Nanobody substitutions against glutathione S-transferase 1

The target is glutathione S-transferase 1 from Spirurina: MPSYKLYYFDMMGRAETIRLIFAQAGIPYEDFRIQKEDWPTKYKSKMPFGQVPVLEVDGKMLSQSTAIALYLAKKFDLVGENEWEFAQVEELFGVATDLTTHALPWFKCEDAAKKKELMADFEREHLIPTFRRLEGILATNNTGYFVGKRLTAADLNMLCMIGLFGSLFPNSIVRLTHLIHFKDRMMTLPKIKEWIETRPKTDF

The starting nanobody, numbered sequentially like the target: EVQLVESGGGLVQPGRSLTLSCAASGFTISGYILGWYRQAPGKQRELVAAISPASTGYADSVKGRFTISRDNAKNSIYLQMNSLRPEDTALYYCAAERFFNFLSYWGQGTQVTVSS

All structures and outcomes here come from comparing computer predictions of the complex, and none is measured.

1. What does valine in place of Ala54 do, at a binder CDR2 position with no consistent target contact? Result: predicted stability is essentially unchanged, and the start remains the working design. Val54 reaches target Met119, but this contact seems to add little.

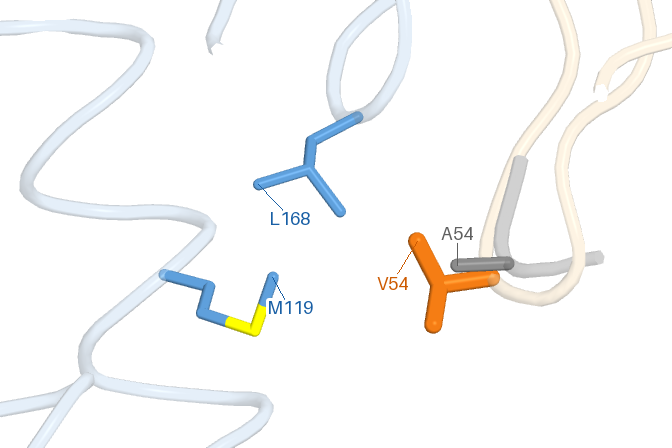
Valine (orange) in place of Ala54 (gray), with target Met119 and Leu168 (blue). Each close-up shows one of several predicted models, with close polar atoms joined by dashes; a bond that most other predictions lack is treated as absent in the text.

2. Binder Ser55 and Gly57 graze the target around Pro170, while Phe100 in CDR3 lies against target Met12, Leu164, Asp203 and Phe204. What follows from alanine in place of both Ser55 and Gly57, with glutamate in place of Phe100? Result: the mutant is predicted to destabilize the complex. No reliable pose emerges, though putting a charge among nonpolar groups and beside an aspartate is a plausible cost.

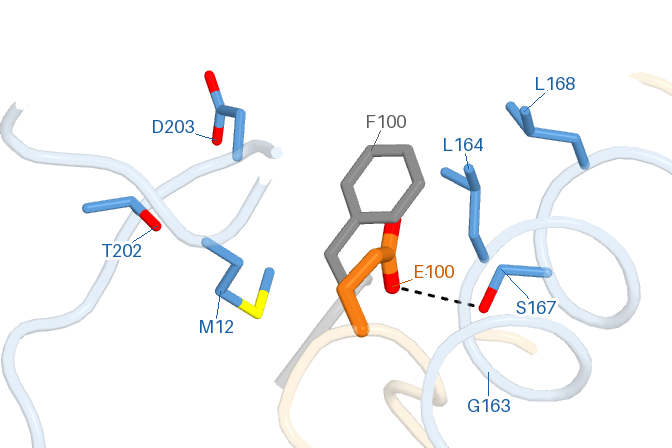
Glutamate in place of Phe100, with target Met12, Leu164 and Asp203.

3. How does glutamine in place of Phe102 fare, where the ring rests on target Leu159, Gly163, Met187 and Ile196? Result: the predicted effect is about neutral, and the substitution is not kept. Gln102 meets target Met12 and Lys201 instead, perhaps offsetting the lost packing, and contact with target Asp203 passes from binder Phe100 to Phe99.

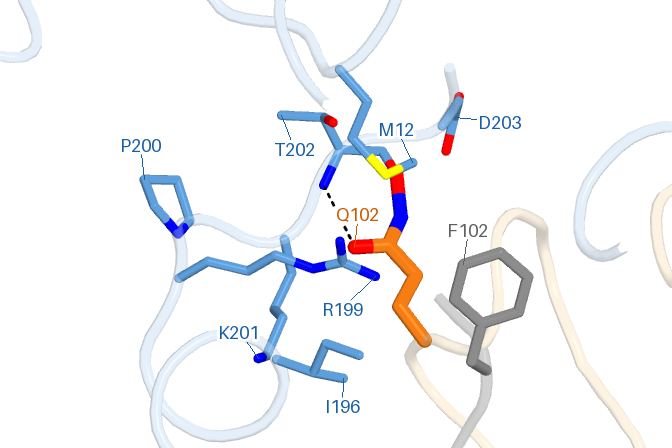
Glutamine in place of Phe102, with target Met12, Ile196 and Lys201.

4. Binder Ser55 and Tyr58 brush the target, and Asn101 has a backbone hydrogen bond with target Arg199. What about leucine in place of Ser55, histidine in place of Tyr58 and aspartate in place of Asn101? Result: together they are predicted to destabilize the complex. The pose is too uncertain to show why.

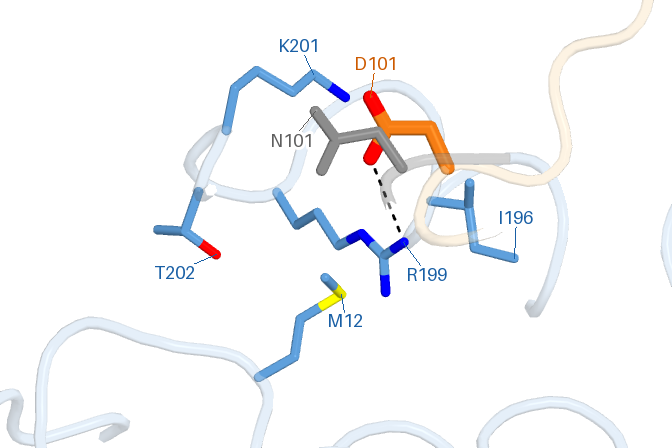
Aspartate in place of Asn101, with target Arg199 and Thr202.

5. Binder Tyr58 and Ala59 skim target Val174 and Arg175, while Phe102 covers its nonpolar patch. What happens with alanine in place of Tyr58, arginine in place of Ala59 and valine in place of Phe102? Result: destabilization is predicted, with no dependable pose. The new arginine might repel target Arg175, but its effect is not isolated.

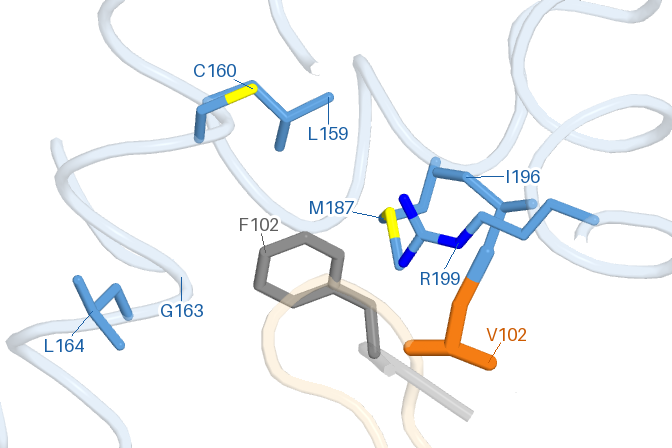
Valine in place of Phe102, with target Leu159, Met187 and Ile196.

6. What comes of tyrosine in place of Ala50, which just reaches target Pro170? Result: this substitution alone is predicted to destabilize the complex. The binder cannot be placed with confidence; possibly the large ring lacks room beside the target loop.

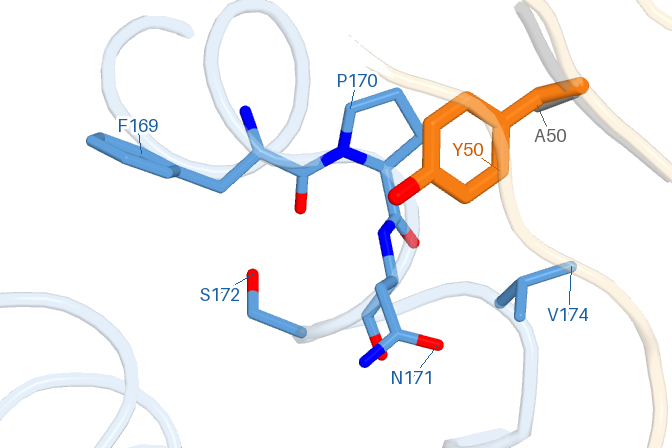
Tyrosine in place of Ala50, overlaid on the earlier pose, with target Pro170 and Val174.

7. Binder Gly57 lightly touches the target's Pro170 loop, Asn101 bonds to target Arg199, and Phe102 lies on target Ile196. What of serine in place of Gly57, glutamine in place of Asn101 and glycine in place of Phe102? Result: the prediction is a less stable complex, with no settled pose. Glycine may loosen CDR3, although either other substitution could contribute.

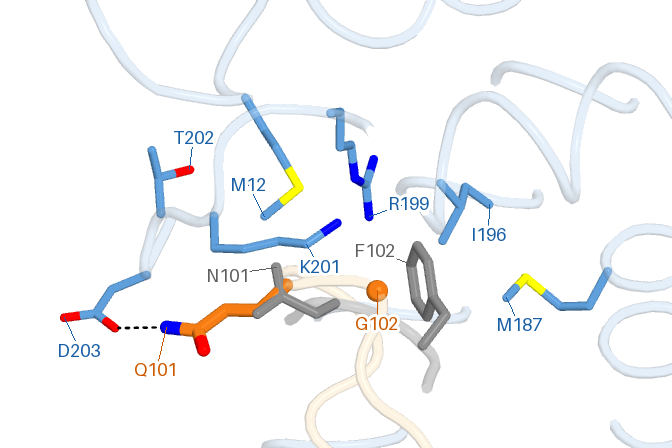
Glutamine in place of Asn101 and glycine in place of Phe102, with target Ile196 and Arg199.

8. Binder Ser52 rests against target Pro170, while Ala50 and Tyr58 graze the same stretch. How does the complex respond to phenylalanine in place of Ala50, threonine in place of Ser52 and tryptophan in place of Tyr58? Result: it is predicted to be destabilized. All three side chains grow, which suggests crowding, but there is no trustworthy pose to confirm it.

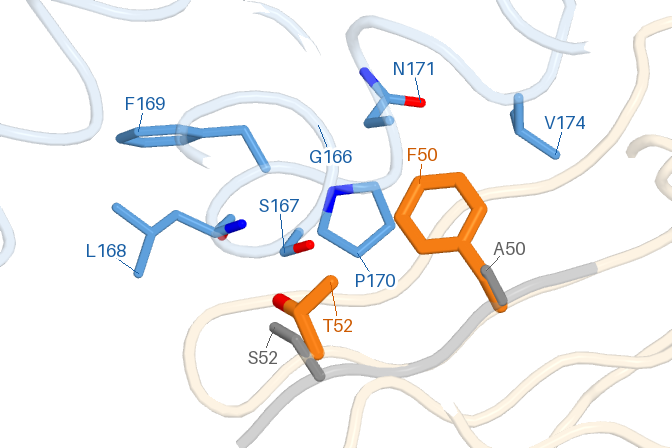
Threonine in place of Ser52 and phenylalanine in place of Ala50, overlaid on the earlier pose, with target Leu168 and Pro170.

9. Binder Phe99 leans on target Ser167 and Leu168, and Tyr58 and Ala59 brush target Arg175. What follows from phenylalanine in place of both Tyr58 and Ala59, with serine in place of Phe99? Result: this combination is predicted to destabilize the complex. Its contacts are uncertain, leaving the cause open.

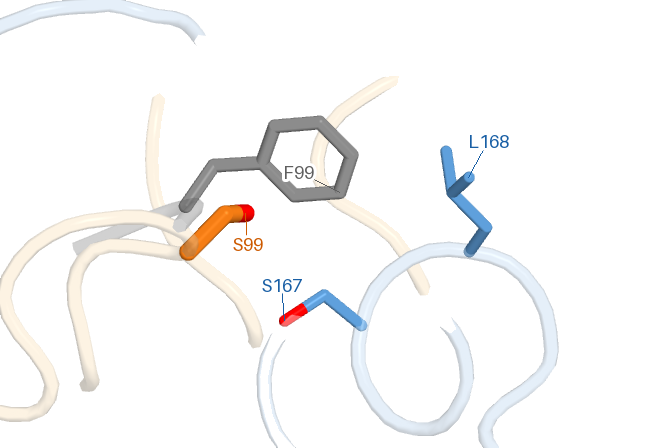
Serine in place of Phe99, with target Ser167 and Leu168.

10. What does tyrosine in place of Ser52 do, directly against target Pro170? Result: predicted stability falls, and no clear pose is found. As at binder position 50, a ring may be too bulky for such a close approach.

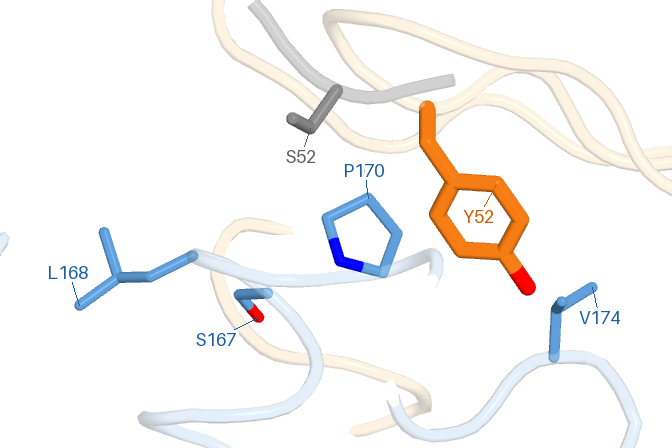
Tyrosine in place of Ser52, with target Leu168 and Pro170.

11. Binder Ser55 skims target Leu168 through Pro170, Phe99 covers target Ser167 and Leu168, and Ser104 has no regular partner. What about glycine in place of Ser55, isoleucine in place of Phe99 and arginine in place of Ser104? Result: the mutant is predicted to stabilize the complex and becomes the working design. Gly55 and Ile99 make only light contact, while Arg104 forms a salt bridge with target Asp184 despite the like charge of nearby Lys183. Binder Tyr58 gains a backbone hydrogen bond with target Arg175, and binder Gln44 loses its bond to target His181. The salt bridge may help, but the three effects cannot be separated.

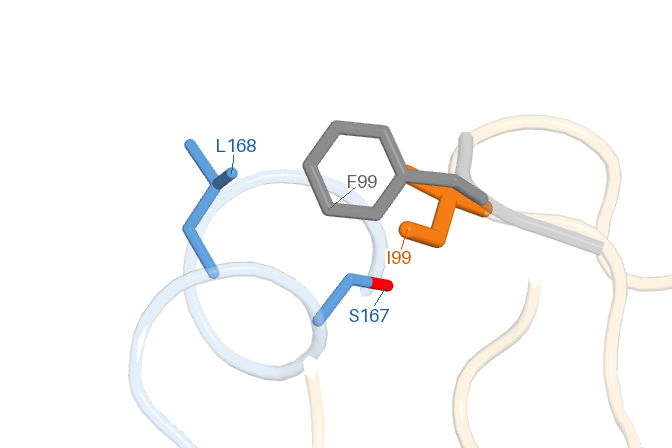
Isoleucine in place of Phe99, with target Ser167 and Leu168.

12. How do methionine in place of Ala50, asparagine in place of Thr56 and leucine in place of Gly57 fare, at positions that all graze target Pro170? Result: they are predicted to destabilize the complex greatly. No convincing pose remains, and added bulk in CDR2 is again a possible cause.

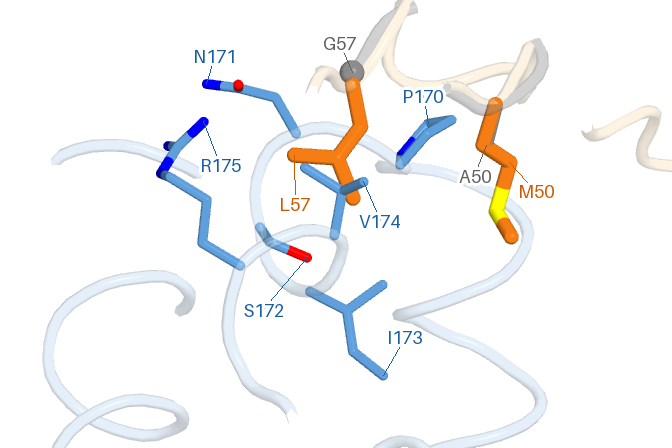
Leucine in place of Gly57 and methionine in place of Ala50, overlaid on the earlier pose, with target Pro170, Asn171 and Val174.

13. Binder Ile33 in CDR1 contacts target Ser167, Tyr58 bonds to target Arg175, and Phe102 occupies its nonpolar patch. What happens with aspartate in place of Ile33, asparagine in place of Tyr58 and isoleucine in place of Phe102? Result: a large destabilization is predicted. Burying the aspartate's charge could be costly, but without a reliable pose this is conjecture.

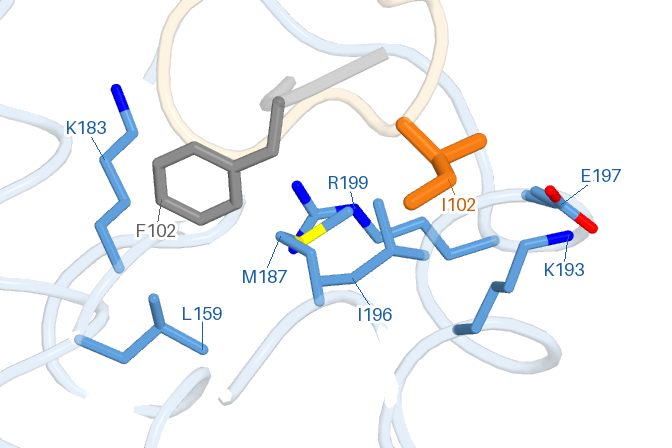
Isoleucine in place of Phe102, overlaid on the earlier pose, with target Leu159, Met187 and Ile196.

14. Binder Thr56 brushes target Pro170 and Asn171, while Phe102 and Leu103 both press on target Ile196. What comes of valine in place of Thr56, histidine in place of Phe102 and isoleucine in place of Leu103? Result: the set is predicted to destabilize the complex. Val56 keeps the same light contacts. His102 retains target Gly163 and Met187 but loses Leu159 and Ile196, and binder Ile103 hardly reaches the target. The thinner packing may outweigh a new salt bridge from binder Arg98 to target Asp203.

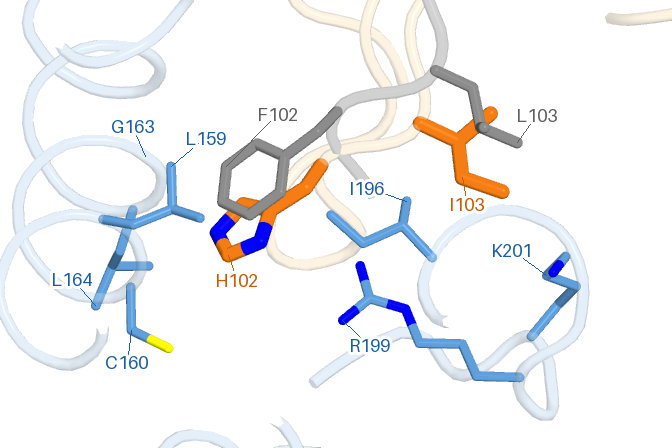
Histidine in place of Phe102 and isoleucine in place of Leu103, with target Leu159, Gly163 and Ile196.

15. In the working design, Ala54 lightly touches target Met119 and Leu168. What does valine in place of Ala54 do here? Result: it is predicted to stabilize the complex and is carried forward. Val54 nestles against target Met119, Leu168 and Phe169. Binder Ser52 gains target Leu168, binder Phe100 gains target Gly163, and binder Arg98 pairs with target Asp203, though the backbone bond from binder Asn101 to target Arg199 goes. The same substitution is neutral in mutant 1, so the intervening changes probably bring this nonpolar patch within reach.

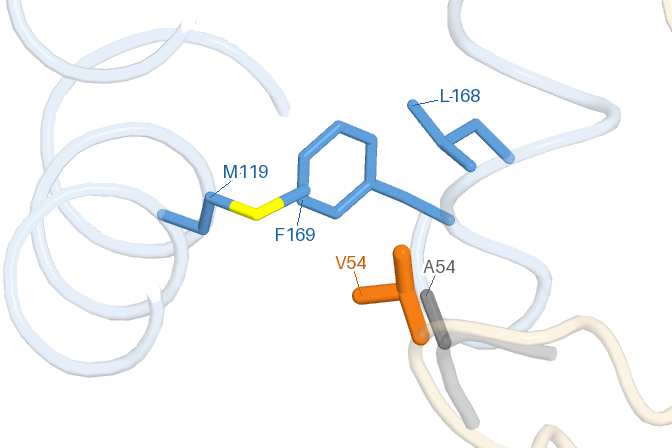
Valine in place of Ala54, with target Met119, Leu168 and Phe169.

16. Binder Ile33 meets target Ser167, Arg98 pairs with target Asp203, and Phe100 lies on target Met12, Gly163, Leu164 and Phe204. What follows from glycine in place of Ile33, lysine in place of Arg98 and methionine in place of Phe100? Result: this mutant is predicted to stabilize the complex greatly and becomes the working design. Gly33 makes little contact, Lys98 preserves the salt bridge, and Met100 settles among target Phe107, Leu164, Leu168 and Phe204. Binder Gln44 and Arg45 regain hydrogen bonds to target His181. Losses include binder Val54's contact with target Met119 and binder Asp60's salt bridge with target Arg175. Flexible methionine may fit the nonpolar surface better than a rigid ring, but no substitution here is tested alone.

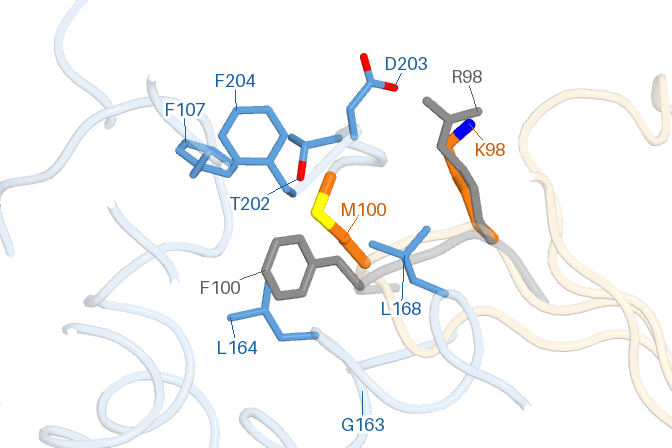
Methionine in place of Phe100 and lysine in place of Arg98, the old binder overlaid on the new pose, with target Phe107, Leu164, Asp203 and Phe204.

17. What does glutamate in place of Leu103 do, where the leucine lies along target Lys201? Result: predicted stability hardly moves, so leucine stays. Glu103 keeps that contact and adds a salt bridge to the lysine, a gain perhaps cancelled by the cost of drawing both charges away from water.

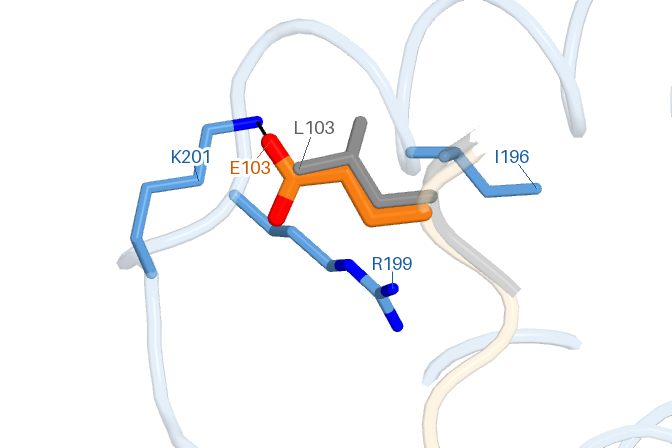
Glutamate in place of Leu103, with target Ile196 and Lys201.

The best design is mutant 16, which also carries the substitutions of mutants 11 and 15 and is predicted to form a far more stable complex than the start: EVQLVESGGGLVQPGRSLTLSCAASGFTISGYGLGWYRQAPGKQRELVAAISPVGTGYADSVKGRFTISRDNAKNSIYLQMNSLRPEDTALYYCAAEKIMNFLRYWGQGTQVTVSS

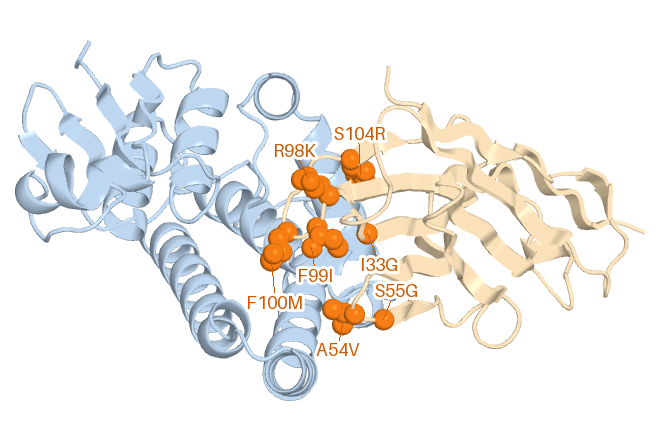
The final complex, with the target pale blue, the binder pale orange and side chains that differ from the start as orange spheres.

Against this target, the predictions favor a CDR3 with a largely nonpolar center. Binder Ile99 and Met100 share target Leu168, with the methionine extending to target Phe107, Leu164 and Phe204. Binder Phe102 covers target Leu159, Cys160 and Ile196, although glutamine is tolerated there in the starting design. Charged residues flank this center: binder Glu97, Lys98 and Arg104 pair with target Lys183, Asp203 and Asp184, respectively. Hydrogen bonds join binder Asn101 to target Arg199 and Thr202, and the binder's framework Gln44 and Arg45 to target His181.

In CDR2, the predictions favor valine at 54 once it can reach target Leu168 and Phe169, and small residues at binder positions 50, 52, 55 and 57, facing target Pro170. They argue against bulk there, most directly tyrosine at 50 or 52. Acidic residues at binder positions 33, 100 and 101 and replacements for Tyr58 also look unfavorable, though they appear only in combinations, and an extra salt bridge at 103 brings no clear predicted gain.